The starting design was a 65-residue minibinder set against a GrpB family protein from Hymenobacter sp.

Target: MINETDIIELAPYSPDYPQRYAAEVGRLQPVLSPMVPVFHHVGSTAVPGLAAKPTIDIAASVTEFPLPPTLTAVLEQLGYLYWADNPAADYQLFIKGVPRTHHLHVYGPHSARLRDKLVFRDFLRRKPEVAAAYELLKYQLAAGFRTDREGYTEGKTAFVRQILHLAHQL

Starting binder: MKKLTEEEKFDKIRKRLKHIKYLLELDTLILGKEIVLGMIEYNLENIDTILKNGEYPDYDYDDSY

In silico complex, binder last:
């Protein structure tokens, strides 16, 4: 996910994102079946009408975390490279495509991180005016932090935390 | 939490101030006053943590929101 040369660029929402998500889950399901996966479409491509980097974010909740190395090897045969340098201990990230087409996020049971992603997604799905505001914020952050991925991501983190705070009030 | 060198402290603080400046320039009709104020507060809390402890929360590279 970290790319020091990465330019932050957003694309309009594509109505085929749900189909691209479902197709990739179809490829992932047999590989992860020993872990009884539950898949979710997360991230901005899961929110209709929201501009985003056009990478499909897939979350998988599994019964045993972290994944055993034999399963990570099979994921590599599907084109998913494991990001071993992830500083967070509560999820694994696998990256597919050059340029990236999919992110697979793997979580153990009862993950608070996954729960927050679902809450954020659902809040924006229910409140299109907030999703539109998030889109405008992302464009402003991309312009202001064009080559500064940390600055861009930290600006989004501030917004995400506020949305999660509001969602817990409801 | 990551301990920071003196140069890293100044760089992180400048970035947080840049975020606050952008937020003060935003049209609150777009994001809403409560959201903008909360985002400013988050940046101020991070600055305070840097100044008090010389620490910065691990950068969360989870860009999937």
């Amino acid at each position: 996910m970290i790319n020091e040369t990465d330019i932050i660029e957003l694309a309009p929402y594509s109505p085929d994102y749900p189909q691209r998500y479902a197709a990739e889950v179809g490829r992932l399901q047999p590989v992860l079946s020993p872990m009884v996966p539950v898949f979710h479409h997360v991230g901005s491509t899961a929110v209709p009408g929201l501009a985003a980097k056009p990478t499909i974010d897939i979350a998988a909740s599994v019964t045993e975390f972290p994944l055993p190395p034999t399963l990570t090897a099979v994921l590599e045969q599907l084109g998913y490279l494991y990001w071993a340098d992830n500083p967070a201990a509560d999820y694994q990230l696998f990256i597919k495509g050059v340029p990236r087409t999919h992110h697979l996020h793997v979580y153990g049971p009862h993950s608070a991180r996954l729960r927050d992603k679902l809450v954020f997604r659902d809040f924006l799905r229910r409140k299109p005016e907030v999703a539109a505001a998030y889109e405008l914020l992302k464009y402003q952050l991309a312009a202001g932090f064009r080559t500064d991925r940390e600055g861009y991501t930290e600006g989004k983190t501030a917004f995400v935390r506020q949305i999660l705070h509001l969602a817990h009030q409801l | 939490m990551k301990k920071l060198t003196e140069e890293e402290k100044f760089d992180k603080i400048r970035k947080r101030l840049k975020h606050i400046k952008y937020l003060l320039e935003l049209d609150t009709l777009i994001l809403g006053k409560e959201i903008v104020l909360g985002m400013i507060e988050y940046n101020l809390e991070n600055i305070d943590t840097i100044l008090k402890n010389g620490e910065y929360p691990d950068y969360d590279y989870d860009d999937s929101y």

The binder's first helix lay along the target's Phe145 and Glu154, and its second rested on the target helix bearing Ala158, Phe159 and Gln162. An acidic tail ran between target lysines and arginines and ended in Tyr65. All structures and binding effects described here are computed estimates, untested by experiment.

## Round 1: Position 65

Changing the binder's tyrosine 65 to alanine was predicted to be damaging. The tyrosine had packed against the target's Lys117, Phe120 and Val160. Alanine kept the backbone hydrogen bonds to target Ser44 and Tyr134 but lost that packing, and the binder's Asp62 lost its salt bridge to target Arg113. A methyl group was probably too small to replace the ring.

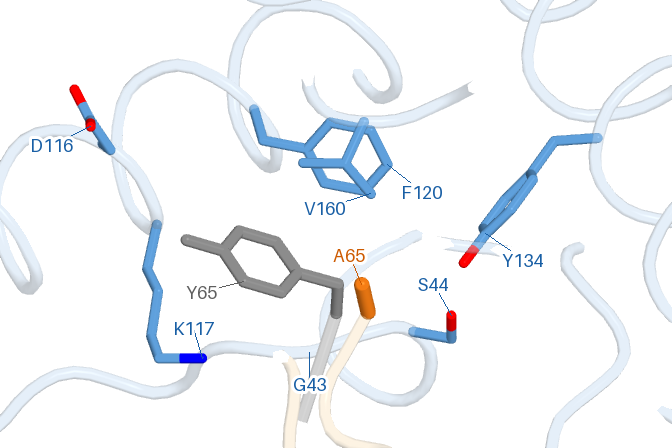
Tyrosine 65 (gray) to alanine (orange), with target residues including Lys117, Phe120 and Val160 in blue. Dashes in these pictures mark polar contacts in a single prediction; the text follows the consensus of the predictions, so the two can differ.

## Round 2: Position 19

Histidine 19 to arginine came out far behind in the prediction. On the first helix, histidine had nestled against the target's Phe145, Gly151, Glu154 and Gly155, hydrogen bonding to the Gly151 backbone. Arginine gained a salt bridge to Glu154 but left both glycines. Glycines expose the backbone as a shallow surface, which plausibly suits a flat ring better than a long, flexible chain.

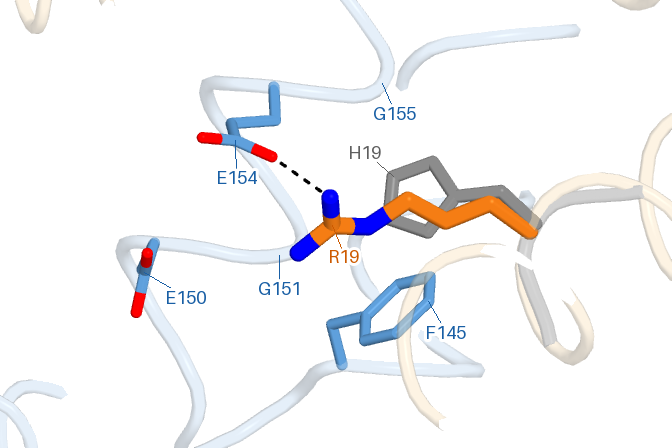
Histidine 19 to arginine, beside target Phe145, Gly151, Glu154 and Gly155.

## Round 3: Position 12

Lysine 12 to tyrosine, also on the first helix, fell behind in the prediction. Lysine had formed a salt bridge with the target's Glu150, which the uncharged tyrosine only grazed. Losing the charge pairing was a likely cost.

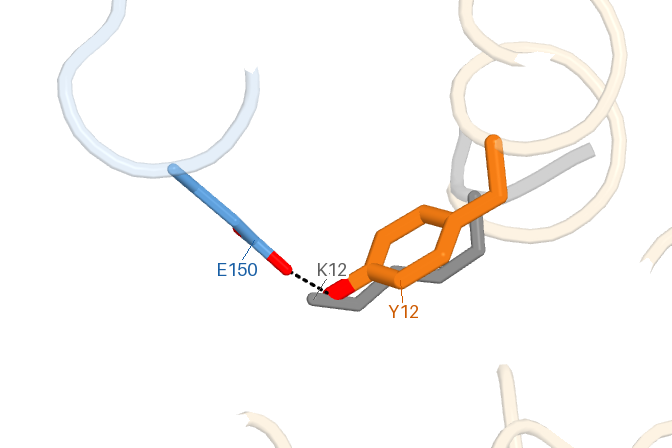
Lysine 12 to tyrosine, near target Glu150.

## Round 4: Position 22

The prediction rated tyrosine 22 to lysine as damaging. From the first helix, the ring had leaned on the target's Gly144 and Phe145, while lysine merely brushed Gly144. This uncharged patch seemed to prefer a broad aromatic face.

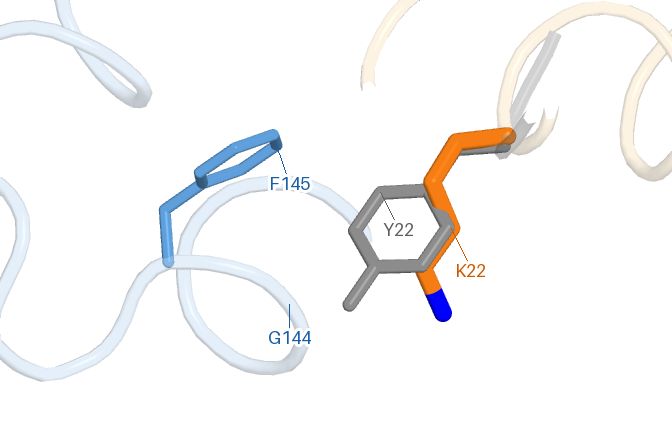
Tyrosine 22 to lysine, with target Gly144 and Phe145.

## Round 5: Position 64

In the tail, serine 64 to asparagine came out behind in the prediction. Serine had packed on the target's Asp57, hydrogen bonded to Lys117 and made a backbone hydrogen bond with Gly43. Asparagine kept the first two interactions and reached target His105, but the Gly43 bond disappeared. Its extra bulk may have displaced the backbone.

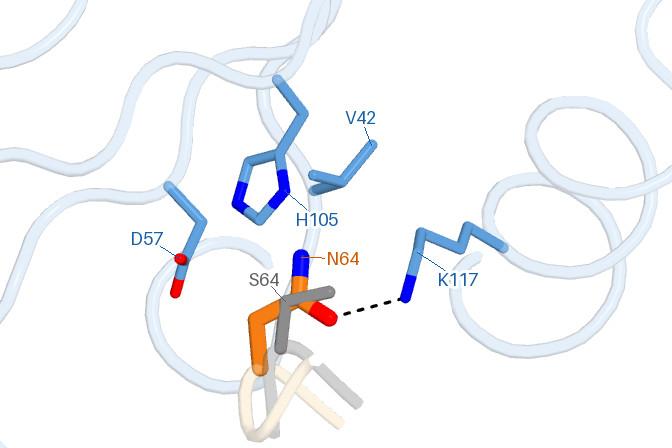
Serine 64 to asparagine, among target Val42, Asp57, His105 and Lys117.

## Round 6: Position 64

Serine 64 to valine was predicted to be damaging too. Valine packed on the target's Val42, Asp57, His105 and Lys117, but lost the hydrogen bonds to Gly43 and Lys117. Both larger residues had given up the Gly43 bond, suggesting that a close backbone fit mattered more than added packing.

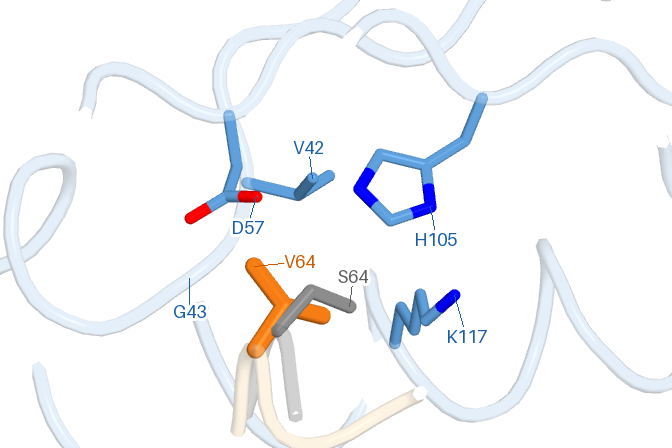
Serine 64 to valine, with target Val42, Gly43, Asp57, His105 and Lys117.

## Round 7: Position 18

Lysine 18 to glutamate trailed the current lead, still the starting design, in the prediction. This first-helix lysine had packed on the target's Phe145 and donated a hydrogen bond to the Gly144 backbone. Glutamate, shorter and unable to donate that bond, found no lasting contact.

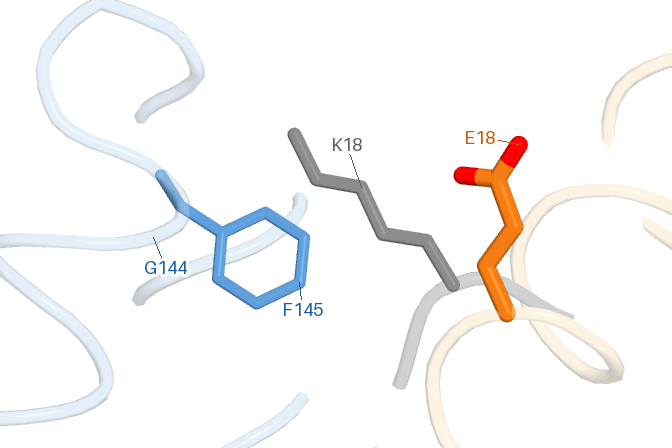
Lysine 18 to glutamate, next to target Gly144 and Phe145.

## Round 8: Position 65

Tyrosine 65 to threonine came out behind in the prediction. Threonine preserved the backbone hydrogen bonds and still touched the target's Phe120 and Val160, but no longer packed on Lys117. As with alanine, the binder's Asp62 and Ser64 lost their links to target Arg113 and Gly43. Partial filling of the site was apparently not enough.

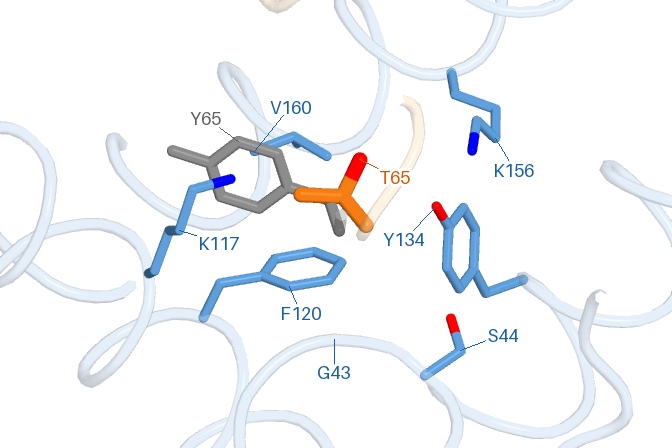
Tyrosine 65 to threonine, with target Ser44, Lys117, Phe120, Tyr134 and Val160.

## Round 9: Position 34

On the second helix, glutamate 34 to arginine was predicted to be damaging. Glutamate had only skimmed the target's Gln162, and arginine made no stable contact. The binder's Tyr22 and Tyr59 lost some packing elsewhere, but the local contacts did not explain the result.

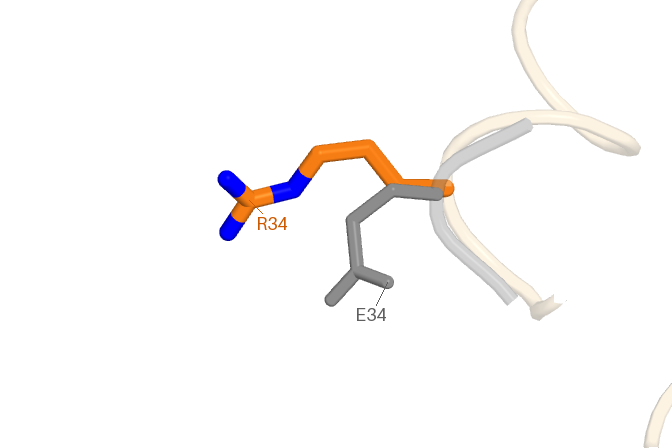
Glutamate 34 to arginine, with no target residue near enough to draw.

## Round 10: Position 63

Aspartate 63 to glycine finished behind in the prediction. This tail aspartate had formed salt bridges with the target's Lys53, Arg149 and Lys156. Glycine lost them all, and the binder's Asp60 and Asp62 also parted from target Arg113. Removing a negative charge from such positive surroundings, while making the backbone more flexible, probably loosened the tail.

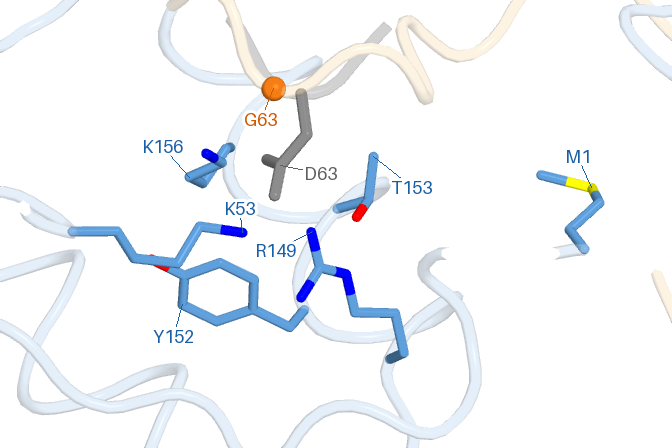
Aspartate 63 to glycine, near target Lys53, Arg149 and Lys156.

## Round 11: Position 65

Tyrosine 65 to asparagine was damaging in the prediction. Asparagine held no consistent target contact, losing even the backbone hydrogen bonds to Ser44 and Tyr134. A small polar amide was presumably a poor match for the target's nonpolar Phe120 and Val160.

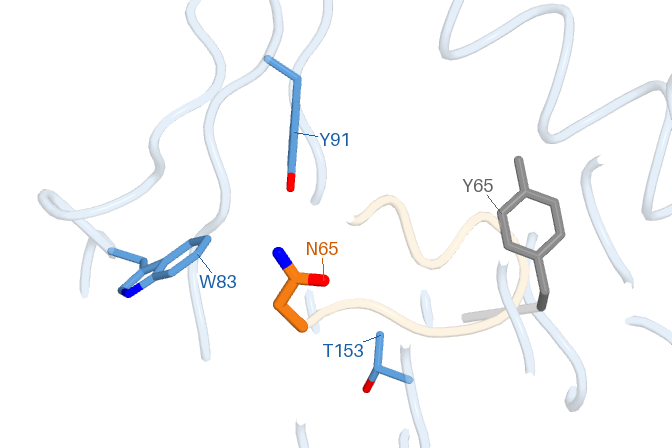
Tyrosine 65 to asparagine, with the old binder overlaid on the new pose and target Trp83, Tyr91 and Thr153 drawn.

## Round 12: Position 65

Tyrosine 65 to aspartate also came out behind in the prediction. Aspartate left the target's Phe120 and Val160, instead touching Ser44 and Lys156 and making a backbone hydrogen bond to Lys138. Every replacement here had been smaller, and each had broken the bridge from binder Asp62 to target Arg113. The ring therefore seemed to help position the surrounding tail.

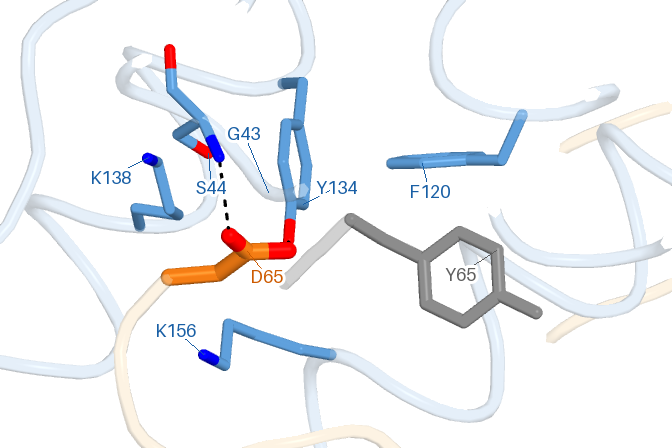
Tyrosine 65 to aspartate, with the old binder overlaid on the new pose near target Ser44, Phe120, Lys138 and Lys156.

## Round 13: Position 23

Leucine 23 to histidine was predicted to be advantageous and became the current lead. Leucine, on the first helix, had made no sustained target contact. Histidine packed on the target's Leu137 and hydrogen bonded to the Gly155 backbone. The likely benefit was a ring that could both pack and satisfy a polar backbone group, which leucine's side chain cannot do.

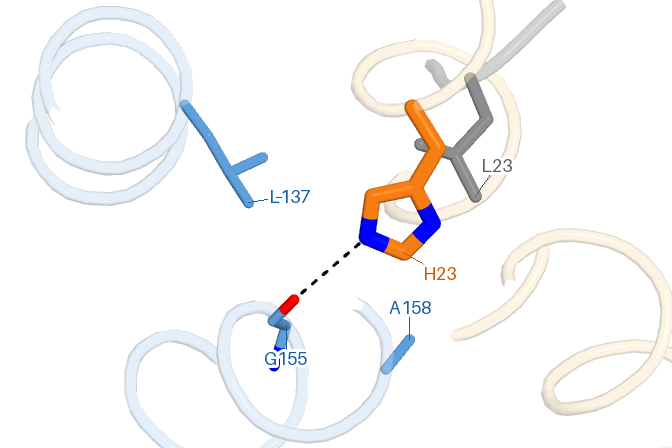
Leucine 23 to histidine, with target Leu137, Gly155 and Ala158.

## Round 14: Position 58

Added to the His23 design, aspartate 58 to serine was predicted to be tolerated, coming out about level. Neither residue engaged the target steadily from this loop position, which may explain why the charge was dispensable. The mutation was not carried forward.

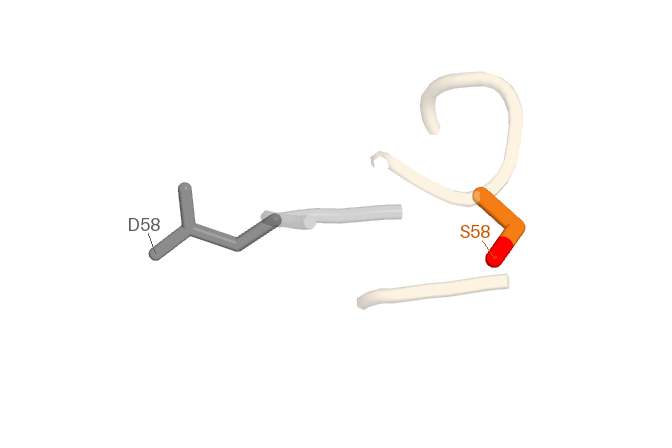
Aspartate 58 to serine, with the old binder overlaid on the new pose and no target residue within drawing range.

## Round 15: Position 56

Tyrosine 56 to glutamine left the prediction essentially unchanged. In the current lead, this loop tyrosine only glanced off the target's Glu154, and glutamine did the same. The binder's Lys12 lost its bridge to target Glu150 without apparent cost, so that bridge alone may not explain round 3. The lead kept Tyr56.

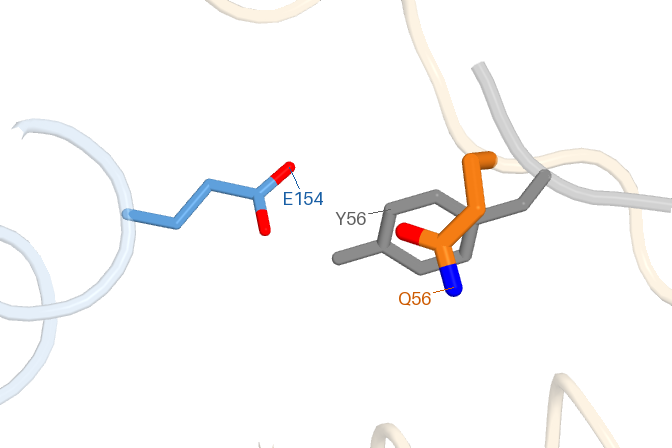
Tyrosine 56 to glutamine, beside target Glu154.

## Round 16: Position 19

Histidine 19 to tyrosine came out ahead of the His23 design in the prediction and was kept. Tyrosine retained histidine's packing on the target's Phe145, Glu154 and Gly155 and its hydrogen bond to the Gly151 backbone. It gave up a bond to Gly155, but added one to Glu154 and reached Leu141. Elsewhere, binder Tyr59 gained contact with target Thr157, while binder Lys12, Lys18 and Tyr22 lost some interactions. Unlike arginine, the larger ring apparently extended the fit while staying on the glycine surface.

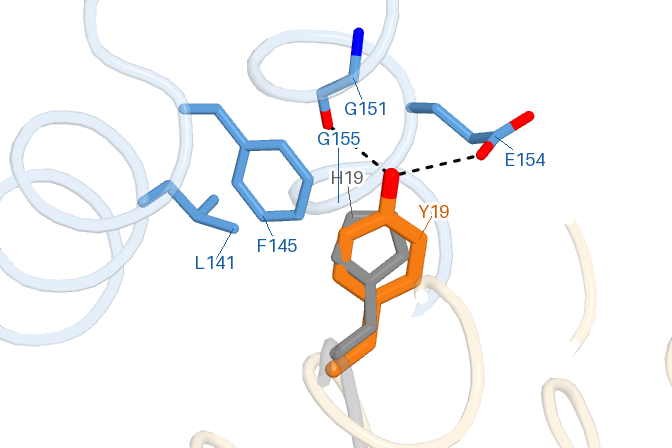
Histidine 19 to tyrosine, among target Leu141, Phe145, Gly151, Glu154 and Gly155.

## What the predictions favor

The best design carried leucine 23 to histidine and histidine 19 to tyrosine. It came out far ahead of the start in the prediction, with a confidently modeled interface.

Final binder: MKKLTEEEKFDKIRKRLKYIKYHLELDTLILGKEIVLGMIEYNLENIDTILKNGEYPDYDYDDSY

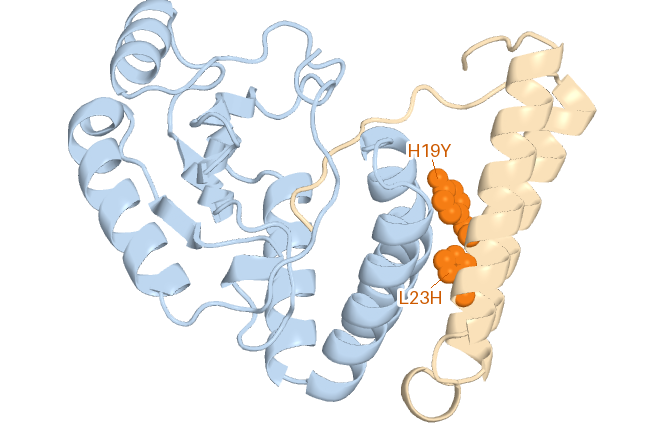
The final complex, with the target pale blue, the binder pale orange and the mutated side chains as orange spheres.

On the binder's first helix, the predictions favored a hydrogen-bonding ring at position 19, with tyrosine the best tried, over the target's Gly151 and Gly155. They also favored tyrosine at 22, lysines at 12 and 18, and histidine at 23, although His23 was not among the final model's steady contacts. On the second helix, Ile35, Met39 and Tyr42 packed against the target throughout but were never varied.

In the tail, the predictions favored aspartate at 63 for the target's basic cluster, a small serine at 64, and tyrosine at 65 against the target's Phe120 and Val160. Positions 56 and 58 accepted the polar replacements tried. The changes to avoid were trading the rings at 19 or 22 for long, positively charged chains, reversing the charge at 18 or 34, removing it at 12 or 63, enlarging 64 and shrinking 65.